Student: The target is a bacterial acylphosphatase: MHDHFPAETQHIARRAWRVRGRVQGVGFRAFVQRHGRALGLVGWAQNLPDGSVEVVAEGAPETLALLRDYLQQGPRWAVVTAVEEIPPPADLGHARHDFVIR

The starting nanobody, numbered sequentially like the target, is: QVQLQESGGGLVQAGGSLRLSCAASGFTFSRYVMGWYRQAPGKEREFVAWISFRGSTGYADSVKGRFTISRDNAKNTVYLQMNSLKPEDTAVYYCARIDIELGLLPAYWGQGTQVTVSS

Structure prediction before any mutation:
Amino acid sequence: MHDHFPAETQHIARRAWRVRGRVQGVGFRAFVQRHGRALGLVGWAQNLPDGSVEVVAEGAPETLALLRDYLQQGPRWAVVTAVEEIPPPADLGHARHDFVIR
Amino acid sequence: QVQLQESGGGLVQAGGSLRLSCAASGFTFSRYVMGWYRQAPGKEREFVAWISFRGSTGYADSVKGRFTISRDNAKNTVYLQMNSLKPEDTAVYYCARIDIELGLLPAYWGQGTQVTVSS
Repeated sequence: MHDHFPAETQHIARRAWRVRGRVQGVGFRAFVQRHGRALGLVGWAQNLPDGSVEVVAEGAPETLALLRDYLQQGPRWAVVTAVEEIPPPADLGHARHDFVIR
Repeated sequence: QVQLQESGGGLVQAGGSLRLSCAASGFTFSRYVMGWYRQAPGKEREFVAWISFRGSTGYADSVKGRFTISRDNAKNTVYLQMNSLKPEDTAVYYCARIDIELGLLPAYWGQGTQVTVSS
């Protein structure tokens, strides 16, 4: 617990992003899932038909900000050209207990 | 080899200030989240602050408002500015590289620097 990155916060937020660039077929969704789980976030990463990746995450505001920073970095073979915040969905459905790839 | 070397600790009166530095080498510093942890005598090591490679920060509640983490990617250095120090801040302070893929655990840290706050 004390060696862990802080997961505690007094408030829960939900945020979503569309990630553009060379981000499909390069392990991007798996990268997001690993980081989301490590940050204690729930949500998903999903390939969109236009070649972008949608990321939805819910959890502590500070860890959401850190996830966004990791989206800008991406995995080794990704080339991220934009991370655009978009309105989050009203409900996480099946993703409310885990961070999943859809 | 990842190397982290803390400096700047010392003895200070309550209410005083100190600035810790951590020189990093052996990895691409600008790609990693860095953090500060501390360990008081007889206690487990505890989180103090983190700073991302893009400048986002987070703090333990016990230090929020008094401590400021910062980094200089050109110098491969992370800093902890500690103001309004209290006796309960007495601890060995450790700089850490956080590899989030290892479950939010610091993967590497230095030898530490002692901070002693007298009443």

Tutor: Every structure and binding outcome here is a computed prediction, not a measurement.

Student: Do the binder edits serine 52 to lysine and proline 106 to asparagine compromise binding?

Tutor: Yes, predicted binding suffers badly, so the starting design remains the incumbent, our best so far. Its Ser52, in CDR2, hydrogen-bonds to target Asp69, while Pro106, in CDR3, has no stable contact. The variant cannot be placed reliably. Lysine complements aspartate in charge, but may be too long here.

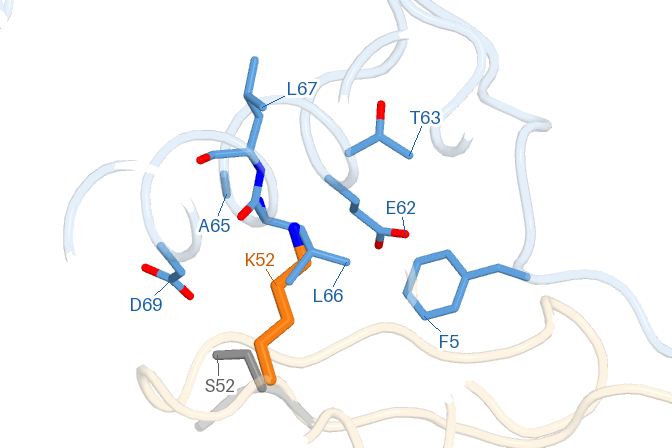
Serine 52 to lysine overlaid on the earlier pose, with the old side chain gray, the new one orange and target residues, including Leu66 and Asp69, blue. These views use one predicted model apiece and draw its polar contacts as dashes; some don't hold up in repeat predictions, and the text doesn't count them.

Student: Do serine 52 to glycine, serine 56 to lysine and proline 106 to leucine make a better binder?

Tutor: No, a far poorer one is predicted, with an uncertain pose. Both binder serines hydrogen-bond to target Asp69 in the incumbent, so removing their hydroxyls plausibly costs an anchor.

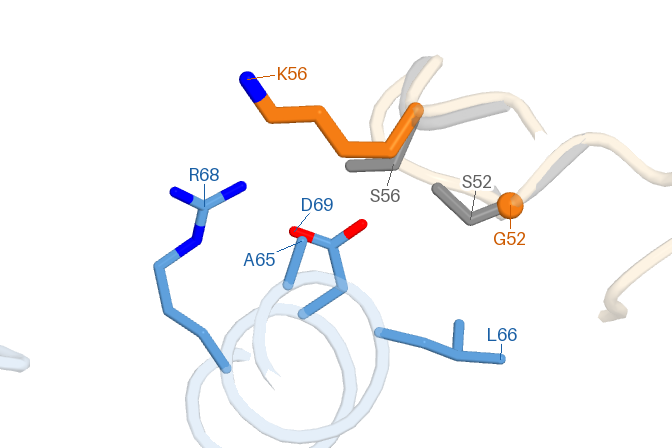
Serine 56 to lysine and serine 52 to glycine, overlaid on the earlier pose near target Arg68 and Asp69.

Student: Is binding better or worse with valine 33 to tyrosine and threonine 57 to tyrosine?

Tutor: Much worse, as modelled, and no clear pose emerges. Val33 in CDR1 rests against target Tyr70, while binder Thr57 only grazes target Glu62. Either new ring might crowd the interface.

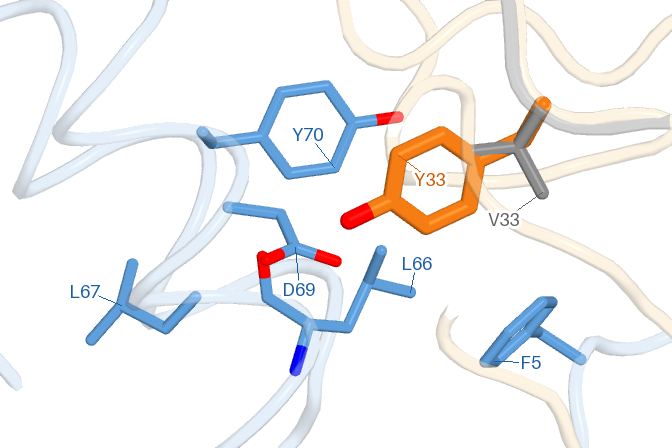
Valine 33 to tyrosine, overlaid on the earlier pose near target Leu66 and Tyr70.

Student: Tell me if glycine 58 to serine with glutamate 101 to aspartate compromises binding.

Tutor: No, predicted binding is about equal, and the incumbent stays. Binder Ser58 meets target Glu62 more fully than glycine does. In CDR3, Asp101 keeps the salt bridge to target Arg34 but leaves His35. The pose shifts, separating binder Phe47 and Ile98 from target Pro6 and Phe5, so gains and losses may cancel.

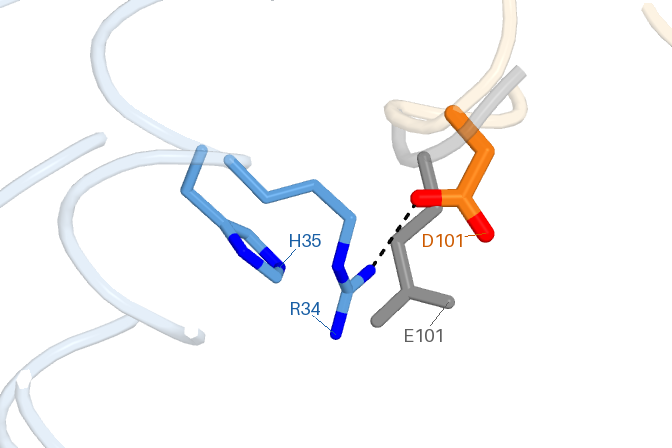
Glutamate 101 to aspartate beside target Arg34 and His35.

Student: Does the variant with tryptophan 50 to tyrosine and isoleucine 100 to serine beat the incumbent?

Tutor: No, it is expected to bind less well. Binder Tyr50 keeps target Phe5 and Leu66 but loses Glu62. Binder Ser100 gains a hydrogen bond to target His35 but gives up Ala38 and Leu39. That bond apparently cannot repay the lost packing.

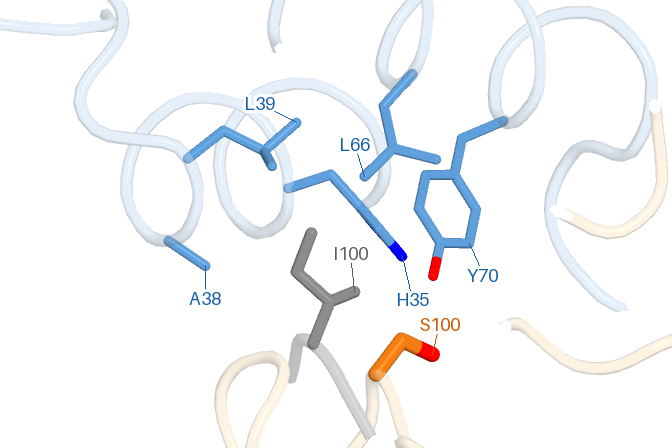
Isoleucine 100 to serine among target His35, Ala38, Leu39 and Tyr70.

Student: Do valine 33 to methionine, serine 56 to leucine and leucine 104 to tryptophan leave binding better or worse?

Tutor: Far worse in the prediction, with no dependable pose. Leucine cannot supply binder Ser56's hydrogen bond to target Asp69. The other edits enlarge side chains already touching target Tyr70 and Ala38, so crowding may contribute.

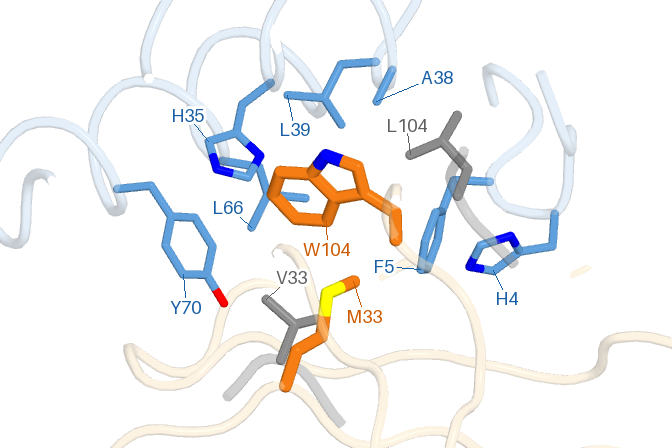
Leucine 104 to tryptophan and valine 33 to methionine near target Phe5, Ala38 and Tyr70.

Student: Do phenylalanine 53 to tryptophan and leucine 105 to arginine weaken binding?

Tutor: They don't; they strengthen predicted binding, and both enter the incumbent. Binder Trp53 covers target Asp69, Tyr70 and Gln73, as phenylalanine does, and binder Arg105 keeps leucine's contact with target Asp3. A broader ring or a positive charge near that acid could help, but the two effects are inseparable here.

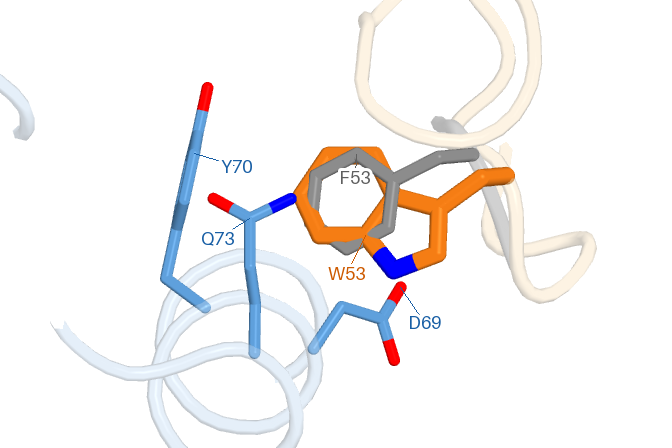
Phenylalanine 53 to tryptophan against target Asp69, Tyr70 and Gln73.

Student: Is the variant with arginine 31 to tyrosine and arginine 105 to tryptophan a better binder?

Tutor: No, it is modelled as poorer. Binder Arg31 lies against target Gln73 and makes a backbone hydrogen bond with it, whereas tyrosine only brushes it. Binder Trp105 loses target Asp3. A new salt bridge from framework Lys64 to target Glu8 seems insufficient compensation.

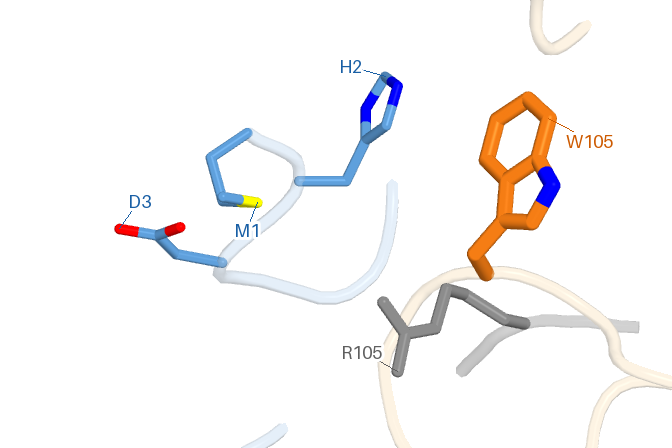
Arginine 105 to tryptophan near target Met1, His2 and Asp3.

Student: Better or worse with valine 33 to leucine and arginine 54 to phenylalanine?

Tutor: Much worse, by prediction. Binder Leu33 touches target Phe5 and Leu66, as valine now does. Binder Phe54 stays against target Asp69 and Gln72, losing arginine's salt bridge to Asp69 but also its repulsion from target Arg68. These contacts don't readily explain so large a drop.

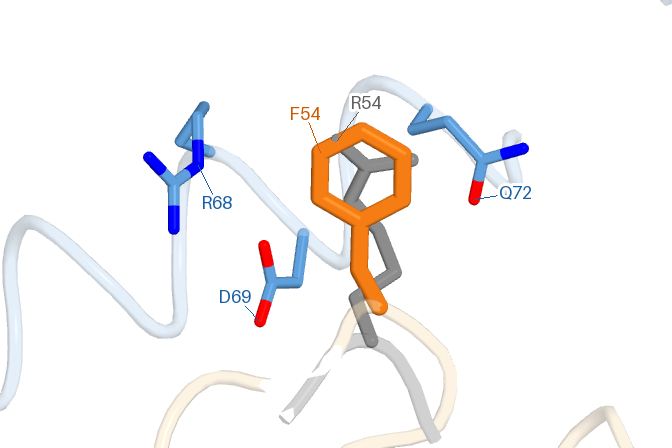
Arginine 54 to phenylalanine beside target Arg68, Asp69 and Gln72.

Student: Do arginine 31 to serine, tryptophan 53 to threonine and glycine 58 to asparagine compromise binding?

Tutor: Yes, computed binding falls sharply, and the pose is unresolved. Shrinking binder residues 31 and 53 probably strips packing from around target Gln73, though asparagine near target Glu62 may also matter.

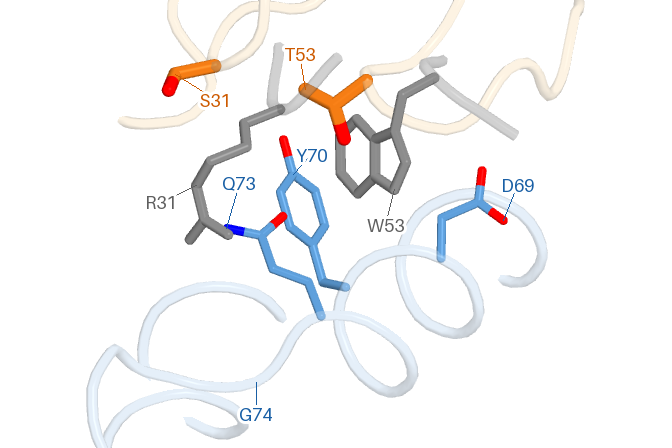
Tryptophan 53 to threonine and arginine 31 to serine near target Asp69, Tyr70 and Gln73.

Student: Do arginine 54 to leucine, proline 106 to histidine and alanine 107 to serine improve on the incumbent?

Tutor: Yes, this is the better predicted binder, and all three carry forward. Binder Leu54 lies against target Asp69 and Gln72 without repelling Arg68. Phenylalanine also removes the salt bridge, so that earlier drop may instead reflect its shape or the accompanying Leu33. Binder residues 106 and 107 make no lasting contact before or after, but might influence CDR3's shape.

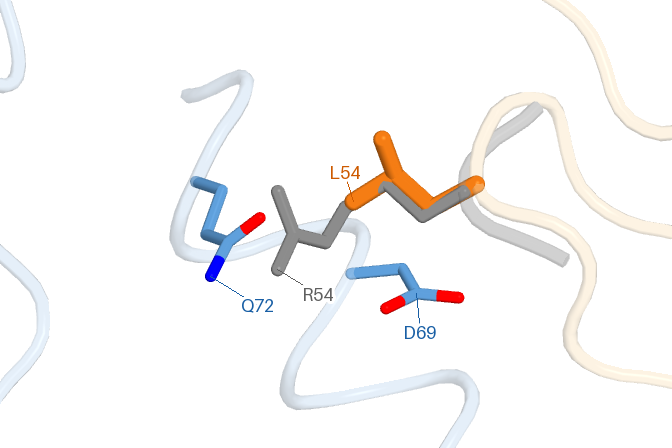
Arginine 54 to leucine beside target Asp69 and Gln72.

Student: Is binding better or worse with valine 33 to tryptophan and leucine 104 to serine?

Tutor: Predicted to be far worse, without a trustworthy pose. Binder Val33 nestles against target Leu66 and Tyr70, while binder Leu104 only skims target His4, making tryptophan's bulk the likelier cause.

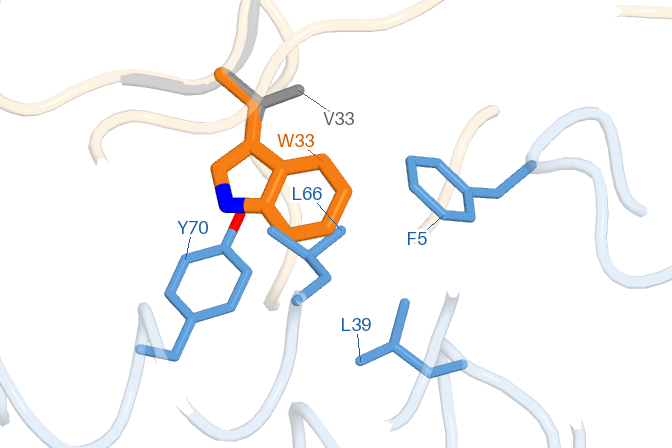
Valine 33 to tryptophan, overlaid on the earlier pose near target Leu66 and Tyr70.

Student: Tell me if tryptophan 53 to isoleucine with serine 56 to arginine harms binding.

Tutor: Yes, modelled binding drops steeply, and placement is uncertain. The binder loses both a ring and a hydroxyl that meet target Asp69. Again, a long positive side chain seems a poor substitute for serine beside this acid.

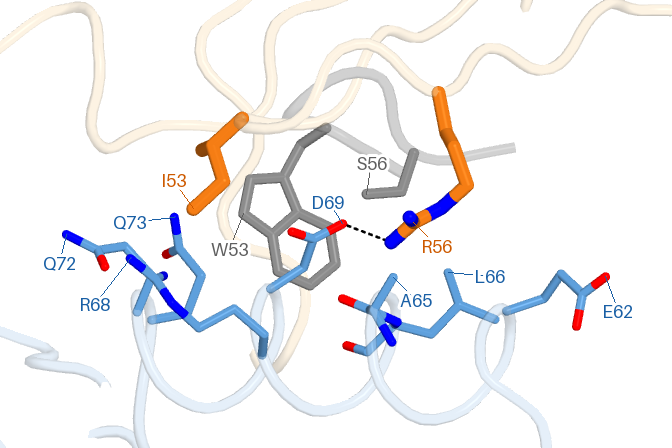
Serine 56 to arginine and tryptophan 53 to isoleucine near target Arg68, Asp69 and Gln73.

Student: Do tryptophan 53 to phenylalanine and glutamate 101 to aspartate give a better binder?

Tutor: Yes, predicted binding improves, making this the incumbent. Binder Phe53 keeps all three of tryptophan's partners, so the larger ring looks unnecessary. Binder Asp101 touches target His35 but loses the Arg34 salt bridge, while binder Arg105 gains one with target Asp3. That exchange may help, though neither edit is isolated.

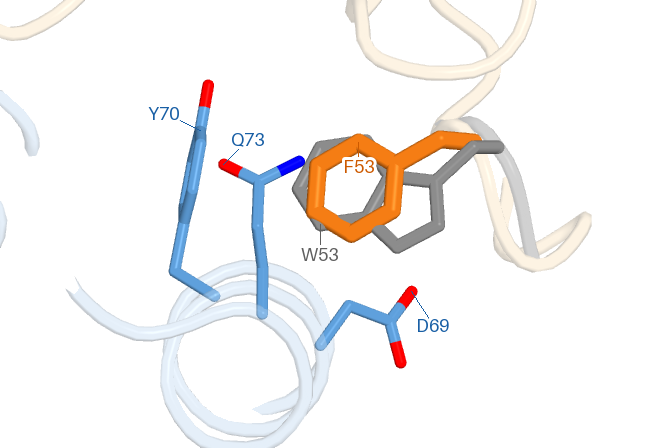
Tryptophan 53 to phenylalanine against target Asp69, Tyr70 and Gln73.

Student: Do arginine 31 to asparagine and leucine 104 to aspartate leave binding better or worse?

Tutor: Far worse, as computed, and the pose moves. Binder Asn31 keeps the backbone hydrogen bond to target Gln73 but loses the packing. Binder Leu104 now lies along target Asp3, His4 and Phe5; aspartate holds none of them, perhaps being too polar and repelled by Asp3.

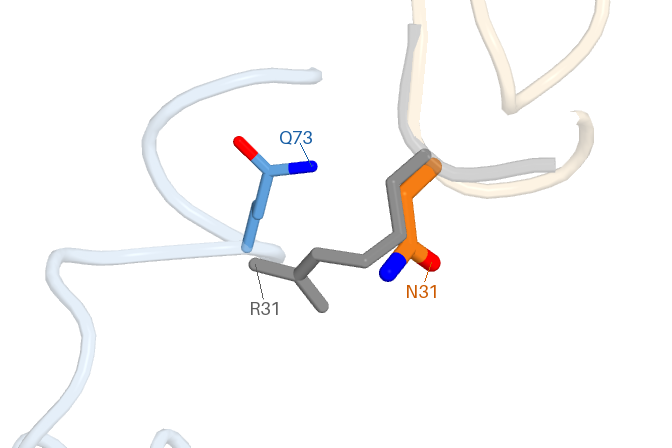
Arginine 31 to asparagine beside target Gln73.

Student: Is binding compromised by phenylalanine 53 to leucine, glycine 58 to arginine and arginine 105 to threonine?

Tutor: Yes, severely in the prediction, which settles on no pose. The binder gives up its ring against target Tyr70 and its charge beside Asp3, while adding bulk near Glu62. Any of these could contribute.

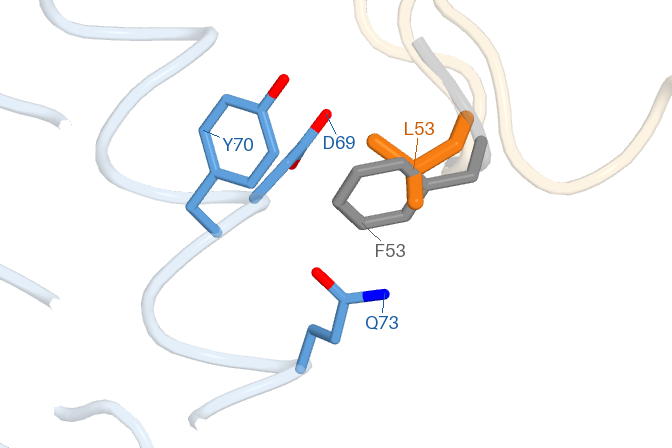
Phenylalanine 53 to leucine near target Asp69, Tyr70 and Gln73.

Student: Is the variant with leucine 54 to arginine and arginine 105 to leucine better than the incumbent?

Tutor: No, it is expected to be poorer. Binder Arg54 regains its salt bridge to target Asp69, while binder Leu105 trades the bridge to target Asp3 for contact with Phe5. The Asp3 bridge may be worth more, since Asp69 has a positive neighbour, target Arg68.

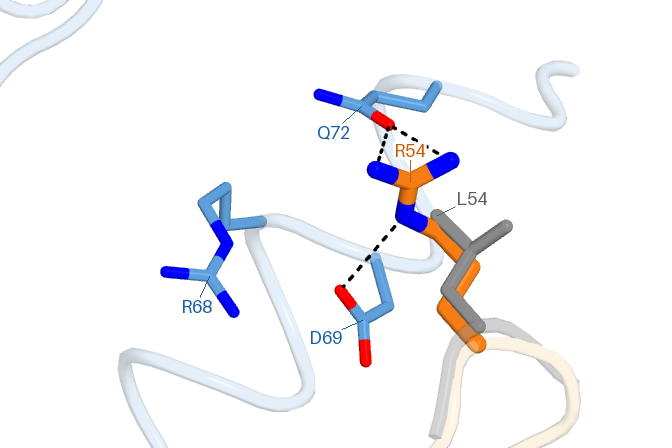
Leucine 54 to arginine beside target Arg68, Asp69 and Gln72.

Student: Better or worse with phenylalanine 53 to tyrosine and arginine 105 to tyrosine?

Tutor: Much worse, as modelled, with no reliable pose. Binder Tyr105 cannot form a salt bridge with target Asp3, and the added hydroxyl at 53 may fit poorly against the target helix.

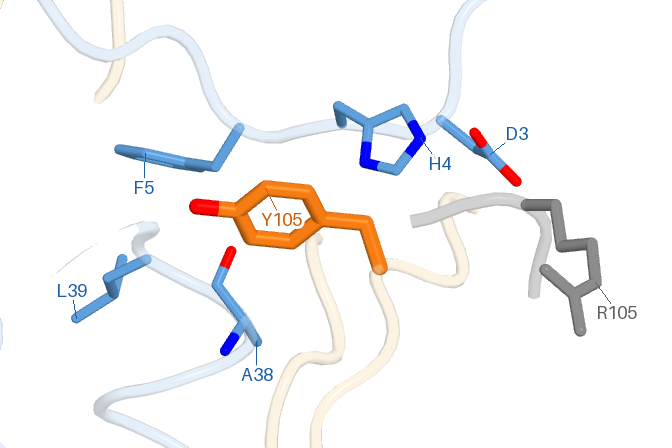
Arginine 105 to tyrosine, overlaid on the earlier pose near target Asp3, His4 and Phe5.

Student: Do arginine 31 to threonine, phenylalanine 53 to histidine and leucine 104 to tyrosine compromise binding?

Tutor: Yes, predicted binding is far weaker and the pose doubtful. A shorter side chain and a more polar ring may loosen packing around target Gln73, while tyrosine may not fit leucine's place beside target His4.

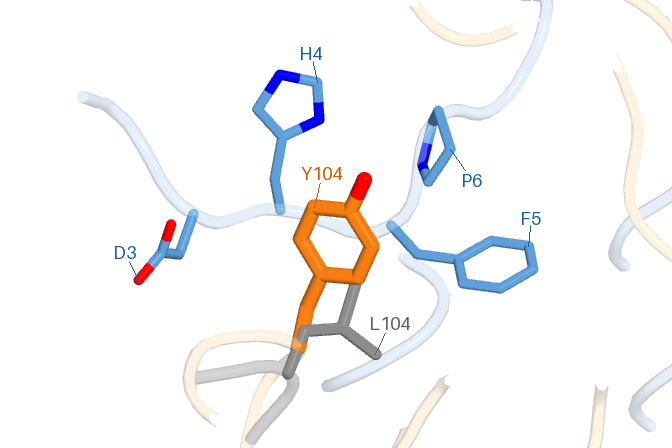
Leucine 104 to tyrosine near target Asp3, His4 and Phe5.

Student: Which design is best overall?

Tutor: The incumbent, predicted to bind far better than the start, with a confidently modelled interface. It carries arginine 54 to leucine, glutamate 101 to aspartate, leucine 105 to arginine, proline 106 to histidine and alanine 107 to serine: QVQLQESGGGLVQAGGSLRLSCAASGFTFSRYVMGWYRQAPGKEREFVAWISFLGSTGYADSVKGRFTISRDNAKNTVYLQMNSLKPEDTAVYYCARIDIDLGLRHSYWGQGTQVTVSS

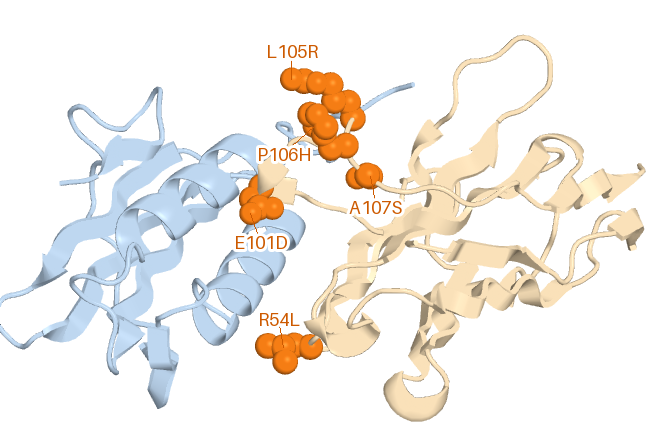
The final complex, with the target pale blue, the binder pale orange and side chains that differ from the start as orange spheres.

Student: What does this target want from a binder?

Tutor: Since the edits come in groups, each preference is an inference. Along the target helix bearing Asp69, Tyr70 and Gln73, the predictions favor small hydrogen-bonding serines at binder positions 52 and 56, phenylalanine or tryptophan at 53, leucine at 54, compact valine at 33 and long arginine at 31. Binder Trp50 and Ile100 supply hydrophobic packing around target Phe5, Leu39 and Leu66. At the target's N-terminal loop, the predictions favor binder Leu104 for packing and Arg105 for pairing with target Asp3.

They disfavor variants that enlarge binder residue 33, replace either serine, put a small, aliphatic or more polar side chain at 53, or remove the positive charge at 105. Fit appears to matter more than simply placing an opposite charge beside each charged target residue.